The target is a bacterial NADAR domain-containing protein, possibly a single domain of it, with the sequence: MKAIRFYRQGDAYGTFSNFSAHPIHVDGVTWPTTEHYFQAQKFLDPELQAMIRALPTAGDAAKTGRRRDLPLRADWEAVKEDVMRTALHAKFTQHEDARTLLLSTGDASLIEHTRNDTYWADGGDGHGLNRLGLLLMDLRAALRHA

The starting design is a 64-residue helical minibinder with the sequence: QSENSRLYMKYLILRFRRLMRVLREYMRKFRKDPGSEYLRQQIRATRRLLRNVRKQIRKAARAQ

This is the structural model for those sequences.
Amino acid sequence: MKAIRFYRQGDAYGTFSNFSAHPIHVDGVTWPTTEHYFQAQKFLDPELQAMIRALPTAGDAAKTGRRRDLPLRADWEAVKEDVMRTALHAKFTQHEDARTLLLSTGDASLIEHTRNDTYWADGGDGHGLNRLGLLLMDLRAALRHA
Amino acid sequence: QSENSRLYMKYLILRFRRLMRVLREYMRKFRKDPGSEYLRQQIRATRRLLRNVRKQIRKAARAQ
């Protein structure tokens, strides 16, 4: 059984990170990274989305998206996986290198490996839900059959 | 698997090309703003990534 653990954008599989420099086009708007897109979708205000889109780095977007003084959309927990799925679909269909890497992983388990997150990642100890990895594996299967 | 290895080599070549484009863009911006520590750091980081990818390409080529 093969497993690929990824986290940092500089690592061999860093292209799977939402921080990677793969701009995406969604509904006529260009986002610098999937992280910018994901964090901006937390807020319905177009001015706030535009501000997040303009931030210099994915790390800045992540920090801003965690701010408790910004008006998080009421349904965020209900939509966040669909938002992530949309971002990943755009990234891996619009960038040949990302798509090629994803397909090169064959049937390997894809695991976002960090202590910093137990929902999207494995929590470092393997007990996290690894939802990002699961979405990537679903996308890999869909692209293989397209 | 042979197909997976072929795809990974293709990925490495595509990644090299992307990083070269990124480096050229940072260098163009840096010429307009040579005091930028941000751009200087990005150029160094991008060159480091390019060296790593070139090594991976050579390693993968020798395995073929």

The site combines a mostly helical stretch of the target, from His95 to Ser104, with N-terminal residues from Gln9 to His22, many of them in loops. It offers acidic side chains at Glu96 and Asp97 and nonpolar surface around Tyr13, Thr100, Leu101 and Leu103. The binder's first helix lies across it, making contact through Asn4, Leu7, Tyr8, Lys10, Tyr11, Leu14 and Arg18.

All structures here are computed models of the complex, and all outcomes are predicted from them rather than measured. Each step mutates the incumbent, the best design up to that point, and is compared with it.

## Step 1: L14F

Binder Leu14, in the first helix, rests against target Glu96 and Asp97, and L14F replaces it with an aromatic ring. The mutation is expected to hurt badly and is dropped. The variant has no reliable placement on the target, so its contacts cannot be read. The ring may be too bulky or rigid for the space that leucine fills.

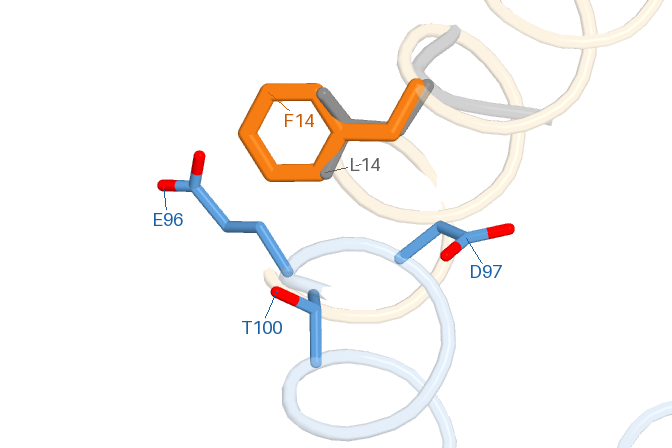
L14F beside target Glu96, Asp97 and Thr100, with the old side chain in gray, the new one in orange and target residues in blue. These views use one predicted model apiece and draw its polar contacts as dashes; some don't hold up in repeat predictions, and the text doesn't count them.

## Step 2: R15M and R18Q

These mutations remove two first-helix arginines. Binder Arg15 only grazes target Gln9, Thr15 and Asp97, whereas Arg18 forms a salt bridge with Asp97 and hydrogen-bonds to His22, His95 and the Ala21 backbone. The variant ranks far lower, and both arginines stay. No dependable binding geometry emerges. Shorter, uncharged glutamine probably cannot sustain the Arg18 network, although the loss of Arg15 may also contribute.

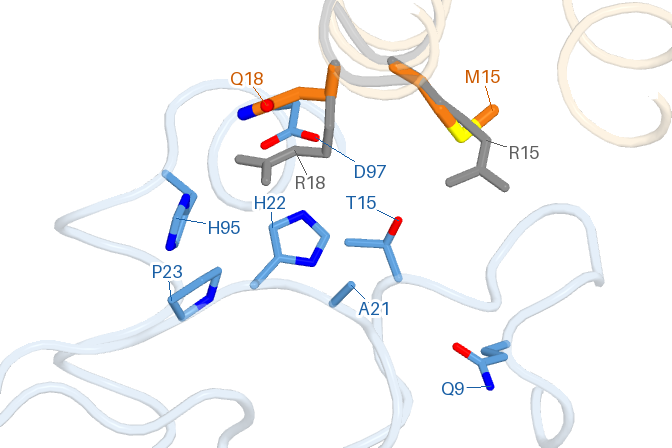
R15M and R18Q, overlaid on the incumbent's pose, near target Gln9, Thr15, Ala21, His22, His95 and Asp97.

## Step 3: K10L and Y26F

K10L replaces a binder lysine that forms a salt bridge with target Glu96 and lies against Thr100. Y26F, farther along the first helix, alters a residue with no consistent target contact. This variant is expected to be a weaker binder and is set aside. Leu10 still touches Thr100 but loses the salt bridge, and Phe26 stays off the interface. The missing charge pair is the likelier cause, though it is not tested alone.

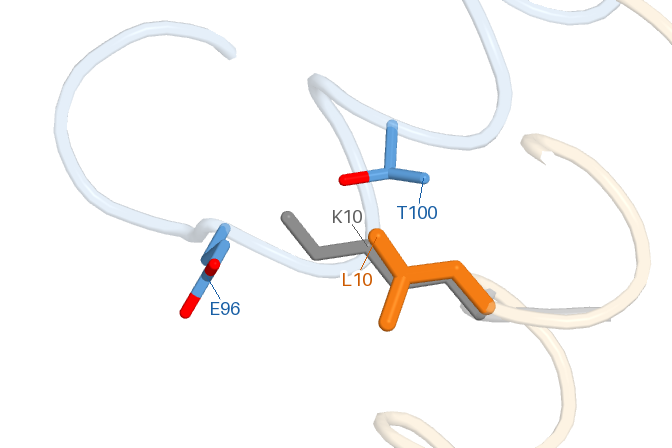
K10L beside target Glu96 and Thr100.

## Step 4: L49F

L49F enlarges binder Leu49, a second-helix residue that only brushes target Gly10. The mutation is expected to help, and the variant becomes the incumbent. Phe49 lies against target Gln9 and Gly10, and binder Arg15 gains a hydrogen bond to the Gln9 backbone. Glycine leaves its backbone accessible to a flat ring, which may steady a loop that this design otherwise holds lightly.

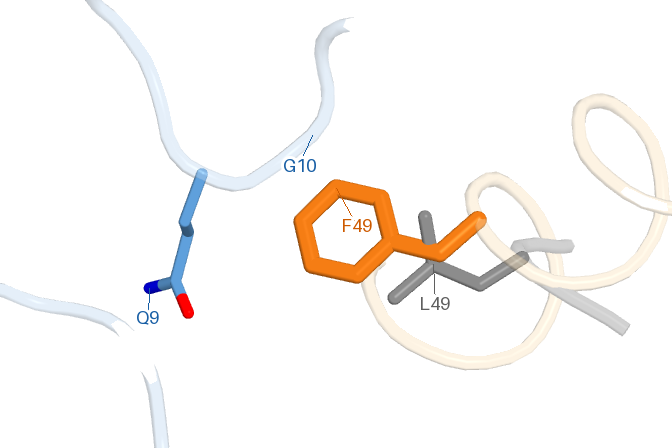
L49F beside target Gln9 and Gly10.

## Step 5: F49W

F49W swaps the binder's new phenylalanine, which sits against target Gln9 and Gly10, for tryptophan. The variant ranks higher and is carried forward. Trp49 touches the same residues, so the contacts alone do not explain the gain. Its broader ring may cover the loop more fully in this design.

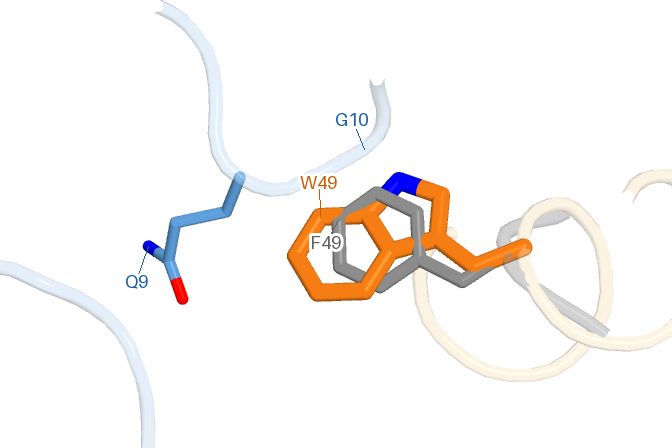
F49W beside target Gln9 and Gly10.

## Step 6: K10S and L14Y

K10S shortens the binder lysine that pairs with target Glu96 and touches Thr100, while L14Y replaces the leucine against Glu96 and Asp97. Together they are expected to give a much weaker binder, and neither is kept. The model cannot place the variant with confidence. Serine cannot form the salt bridge, and tyrosine may crowd position 14 as suspected for phenylalanine, but the effects cannot be separated.

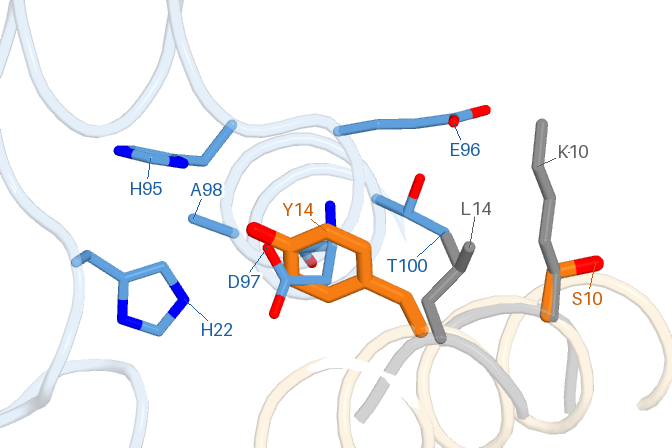
K10S and L14Y, overlaid on the incumbent's pose, near target His22, His95, Glu96, Asp97 and Thr100.

## Step 7: L14D and R18H

L14D puts an acid where binder Leu14 meets target Glu96 and Asp97. R18H replaces the arginine that engages target Ala21, His22, His95 and Asp97. The pair ranks far below the incumbent and is discarded. The resulting complex is too uncertain to show contacts. Electrostatics offers a plausible reason: aspartate brings negative charge to an acidic patch, while the shorter, mostly neutral histidine withdraws a positive charge from it.

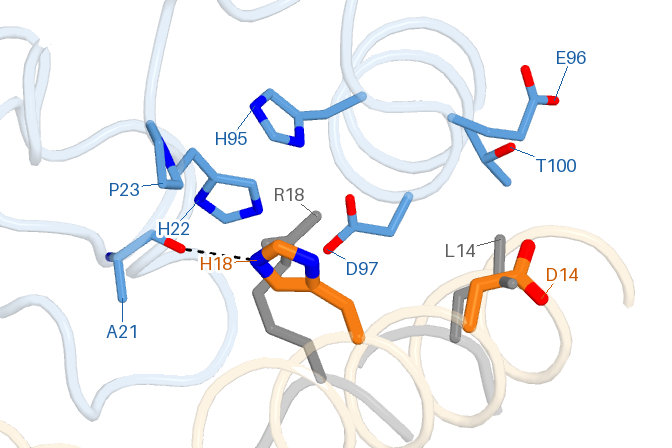
L14D and R18H near target Ala21, His22, His95, Glu96 and Asp97.

## Step 8: Y8F and Q56F

Y8F removes the hydroxyl from binder Tyr8, which nestles against target Tyr13 and Leu101. Q56F replaces a second-helix glutamine in marginal contact with target Ala12. The variant is expected to be a stronger binder, and both mutations enter the incumbent.

Phe8 keeps the earlier contacts and adds target Ser104, while Phe56 lies against Asp11 and Ala12. Binder Tyr11 gains a hydrogen bond to the Ala12 backbone, and binder Arg15 trades its bond to Thr15 for bonds to the backbone of Asp11 and Ala12. Closer nonpolar packing may seat the loop where its backbone is easier to reach, but neither mutation can be credited alone.

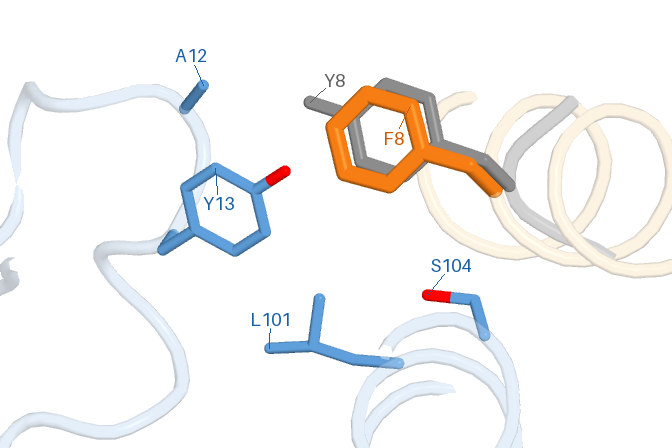
Y8F among target Ala12, Tyr13, Leu101 and Ser104.

## Step 9: L7N

Binder Leu7, in the first helix, fits against target Thr100, Leu103 and Ser104, and L7N substitutes a polar amide. The change is expected to hurt severely, so leucine stays. Asn7 retains only the Ser104 contact. The likely cost is lost hydrophobic packing on the target helix, where an amide is a poor partner for Leu103 and the methyl group of Thr100.

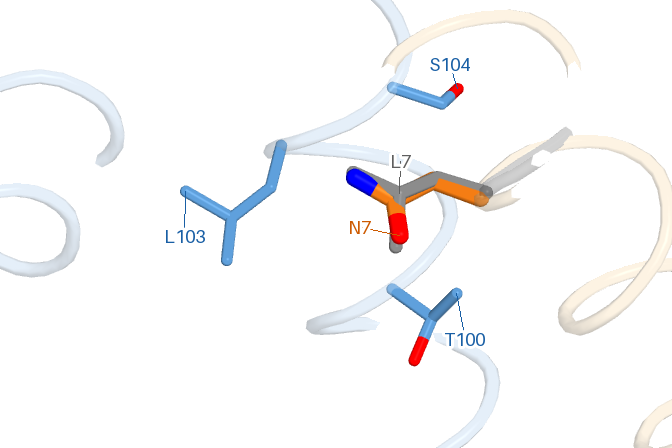
L7N beside target Thr100, Leu103 and Ser104.

## Step 10: K59E

K59E reverses the charge of binder Lys59, a second-helix residue with no persistent target contact. The variant ranks about level with the incumbent and is not adopted. Glu59 also finds no partner, suggesting that this charge is too far from the target to matter.

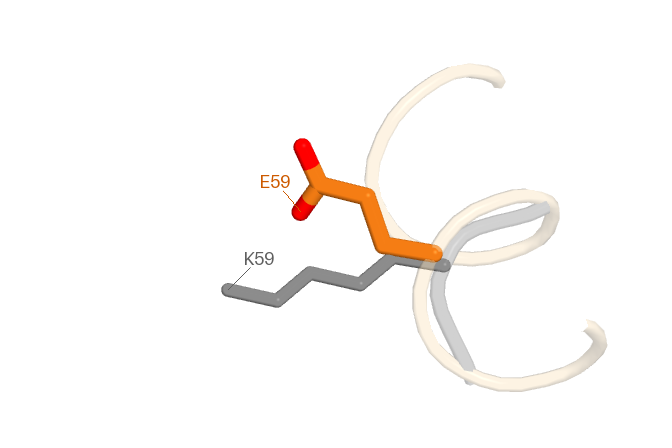
K59E, with no target residue near enough to be drawn.

## Step 11: A45Q

Binder Ala45 sits in the second helix without engaging the target, and A45Q gives it a longer, polar side chain. Little change in binding is expected, and the incumbent stands. Despite its extra reach, Gln45 forms no lasting contact, which probably accounts for the result.

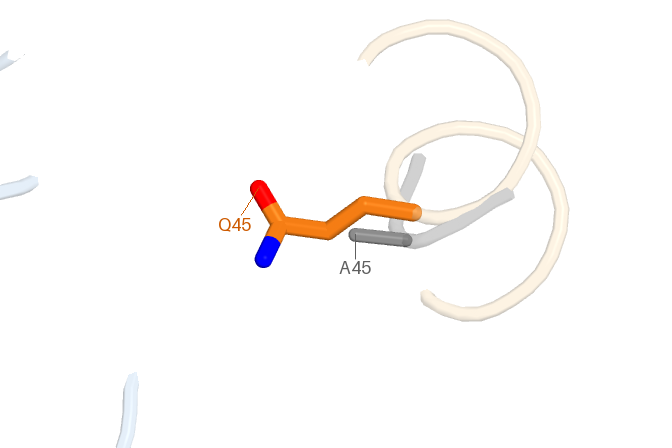
A45Q, with no target residue within drawing distance.

## Step 12: E37G

E37G removes the side chain of binder Glu37, another second-helix residue outside the interface. The ranking is essentially unchanged, and glutamate is retained. Gly37 likewise makes no stable contact. Glycine often destabilizes helices, but no such cost is evident in this prediction.

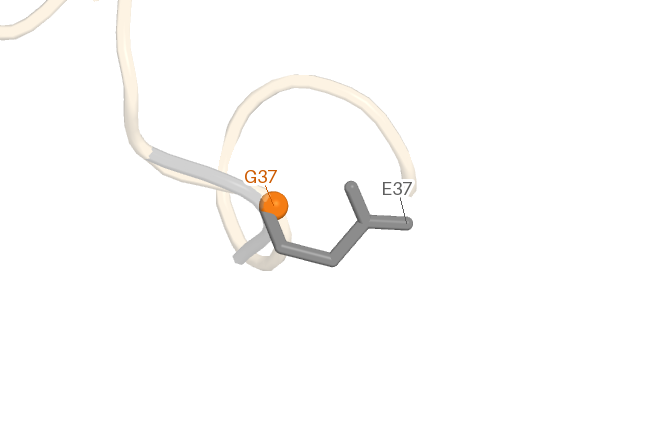
E37G, with no target residue close by.

## Step 13: V22M

V22M lengthens binder Val22, a first-helix residue that just reaches target Ala21. The mutation is expected neither to help nor to hurt appreciably and is not carried forward. Met22 does settle against Ala21, but a small contact made by a flexible side chain may add too little to register.

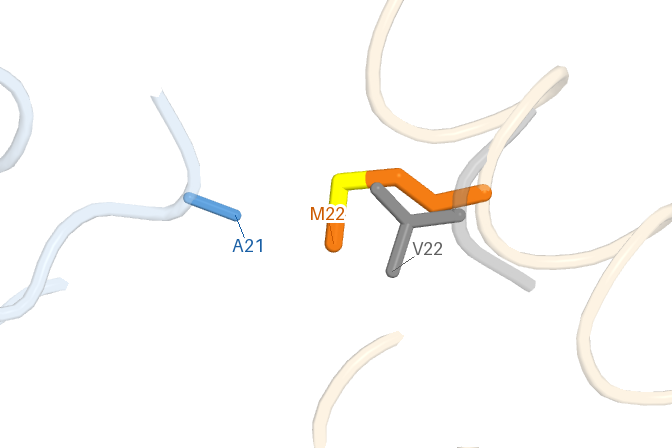
V22M beside target Ala21.

## Step 14: R47K and W49L

In the second helix, R47K alters an arginine with no regular target contact, and W49L restores leucine where tryptophan covers target Gln9 and Gly10. The variant ranks about the same, so the incumbent keeps Arg47 and Trp49.

Lys47 stays off the target, and Leu49 rests on Gln9 alone. Given steps 4 and 5, the contacts do not explain the absence of a penalty. The loop contacts gained in step 8 may make the ring at position 49 less important, although compensation by R47K is not excluded.

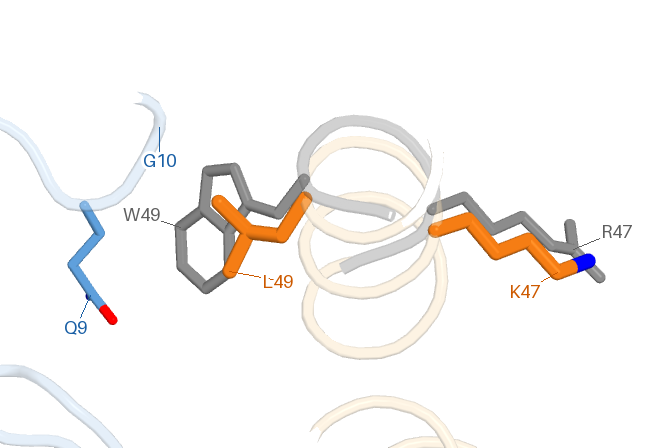
W49L and R47K, with target Gln9 and Gly10.

## Step 15: R47K and R62A

R47K is now paired with R62A, and neither of these second-helix arginines holds a contact with the target. Predicted binding is comparable to that of the incumbent, which remains in place. Lys47 and Ala62 are equally uninvolved, suggesting that the interface does not depend on either arginine.

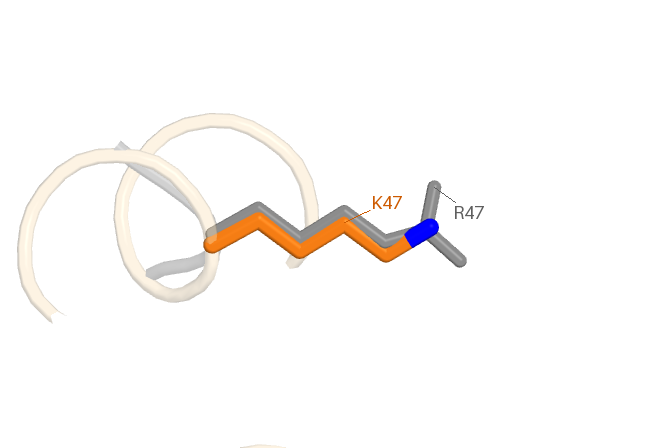
R47K, with no target residue near enough to appear.

## Step 16: V53T

V53T replaces binder Val53, which has no sustained target contact, with a polar residue of similar shape in the second helix. The variant ranks roughly even and is not taken up. Thr53 does not engage the target, but binder Arg15 shifts a backbone hydrogen bond from target Gln9 to Gly10. The two arrangements may be of similar value.

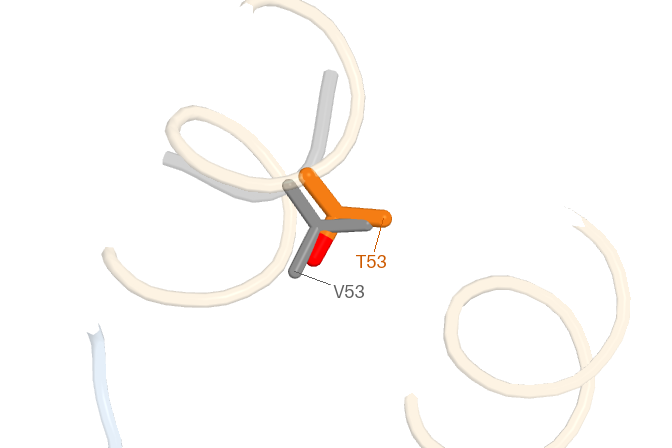
V53T, with no target residue in drawing range.

## Step 17: R24A and K59E

R24A, in the first helix, and K59E, in the second, replace basic binder residues that lie outside the interface. The combination is expected to make little difference, and the incumbent is unchanged. Neither Ala24 nor Glu59 gains a firm contact. The binder thus appears to tolerate losing some positive charge away from the site.

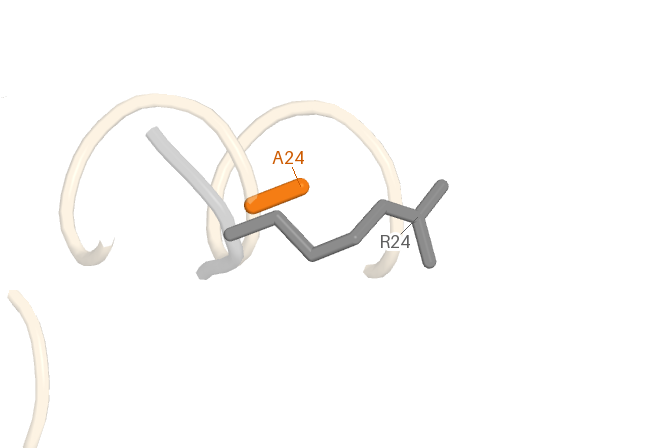
R24A, with no target residue close enough to show.

## Step 18: Y11T

Y11T shrinks binder Tyr11, which lies against target Thr15, Asp97, Thr100 and Leu101 and hydrogen-bonds to Thr15 and the Ala12 backbone. The variant is expected to be a far weaker binder, and tyrosine is kept. No trustworthy arrangement of the complex is found. Threonine has a hydroxyl too, but it probably lacks the length and surface to link the target helix with the N-terminal segment.

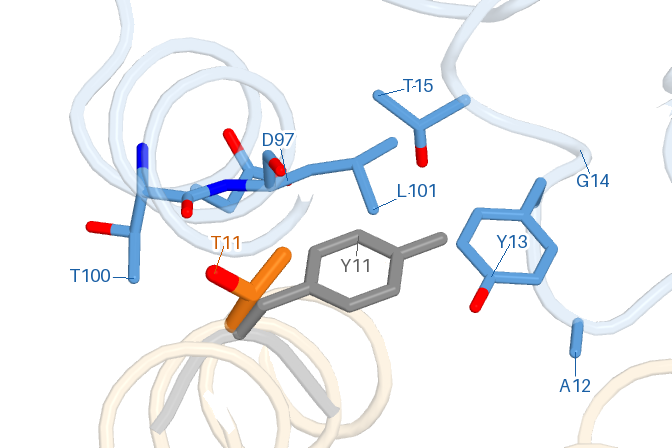
Y11T, overlaid on the incumbent's pose, near target Ala12, Thr15, Asp97, Thr100 and Leu101.

## The final design

The best design is the one from step 8, which carries Y8F, L49W and Q56F and ranks far higher than the start. Its sequence is: QSENSRLFMKYLILRFRRLMRVLREYMRKFRKDPGSEYLRQQIRATRRWLRNVRKFIRKAARAQ

Its interface is predicted with confidence. The second helix contributes through Trp49 and Phe56 and also through unmutated residues. Binder Asn52 hydrogen-bonds to the target Gly10 backbone, and binder Tyr38 lies against target Pro56 and Thr57 while bonding to the Pro56 backbone. Neither is tested by mutation, nor is binder Asn4, which touches target Ser104.

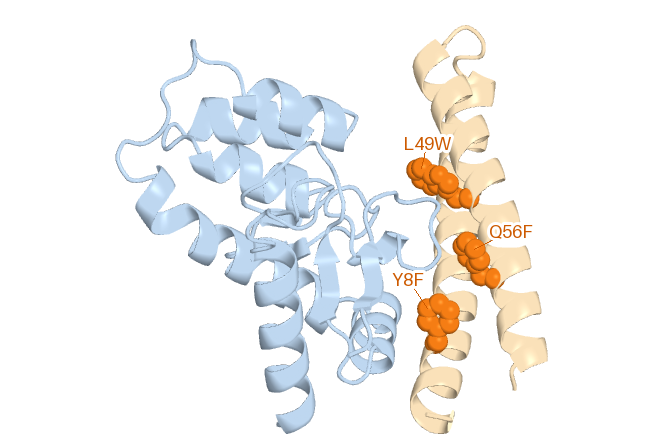
The final complex, with the target in pale blue, the binder in pale orange and side chains that differ from the start as orange spheres.

## What the predictions favor

The binder's first helix appears to carry the interface. Single mutations support a hydrophobic leucine at position 7 against the target helix, a tyrosine at 11 that both packs and hydrogen-bonds, and a leucine rather than a ring at 14. The predictions also favor long, basic side chains facing the acidic patch, with binder Lys10 at target Glu96 and binder Arg18 at target Asp97, although that evidence comes from paired mutations.

The predicted gains accompany fuller contact with the target loop from Gln9 to Ala12, whose backbone hydrogen-bonds to binder Arg15. Phenylalanines at binder positions 8 and 56 are favored as a pair. An aromatic residue at 49, especially tryptophan, is expected to help before that pair is present but seems dispensable afterward.

The changes to avoid are a small polar residue at binder position 7 or 11, an aromatic ring at 14, and probably an acid at 14 or a loss of positive charge at 10 or 18. The substitutions tried at positions 22, 24, 37, 45, 47, 53, 59 and 62 are tolerated but offer no clear predicted gain.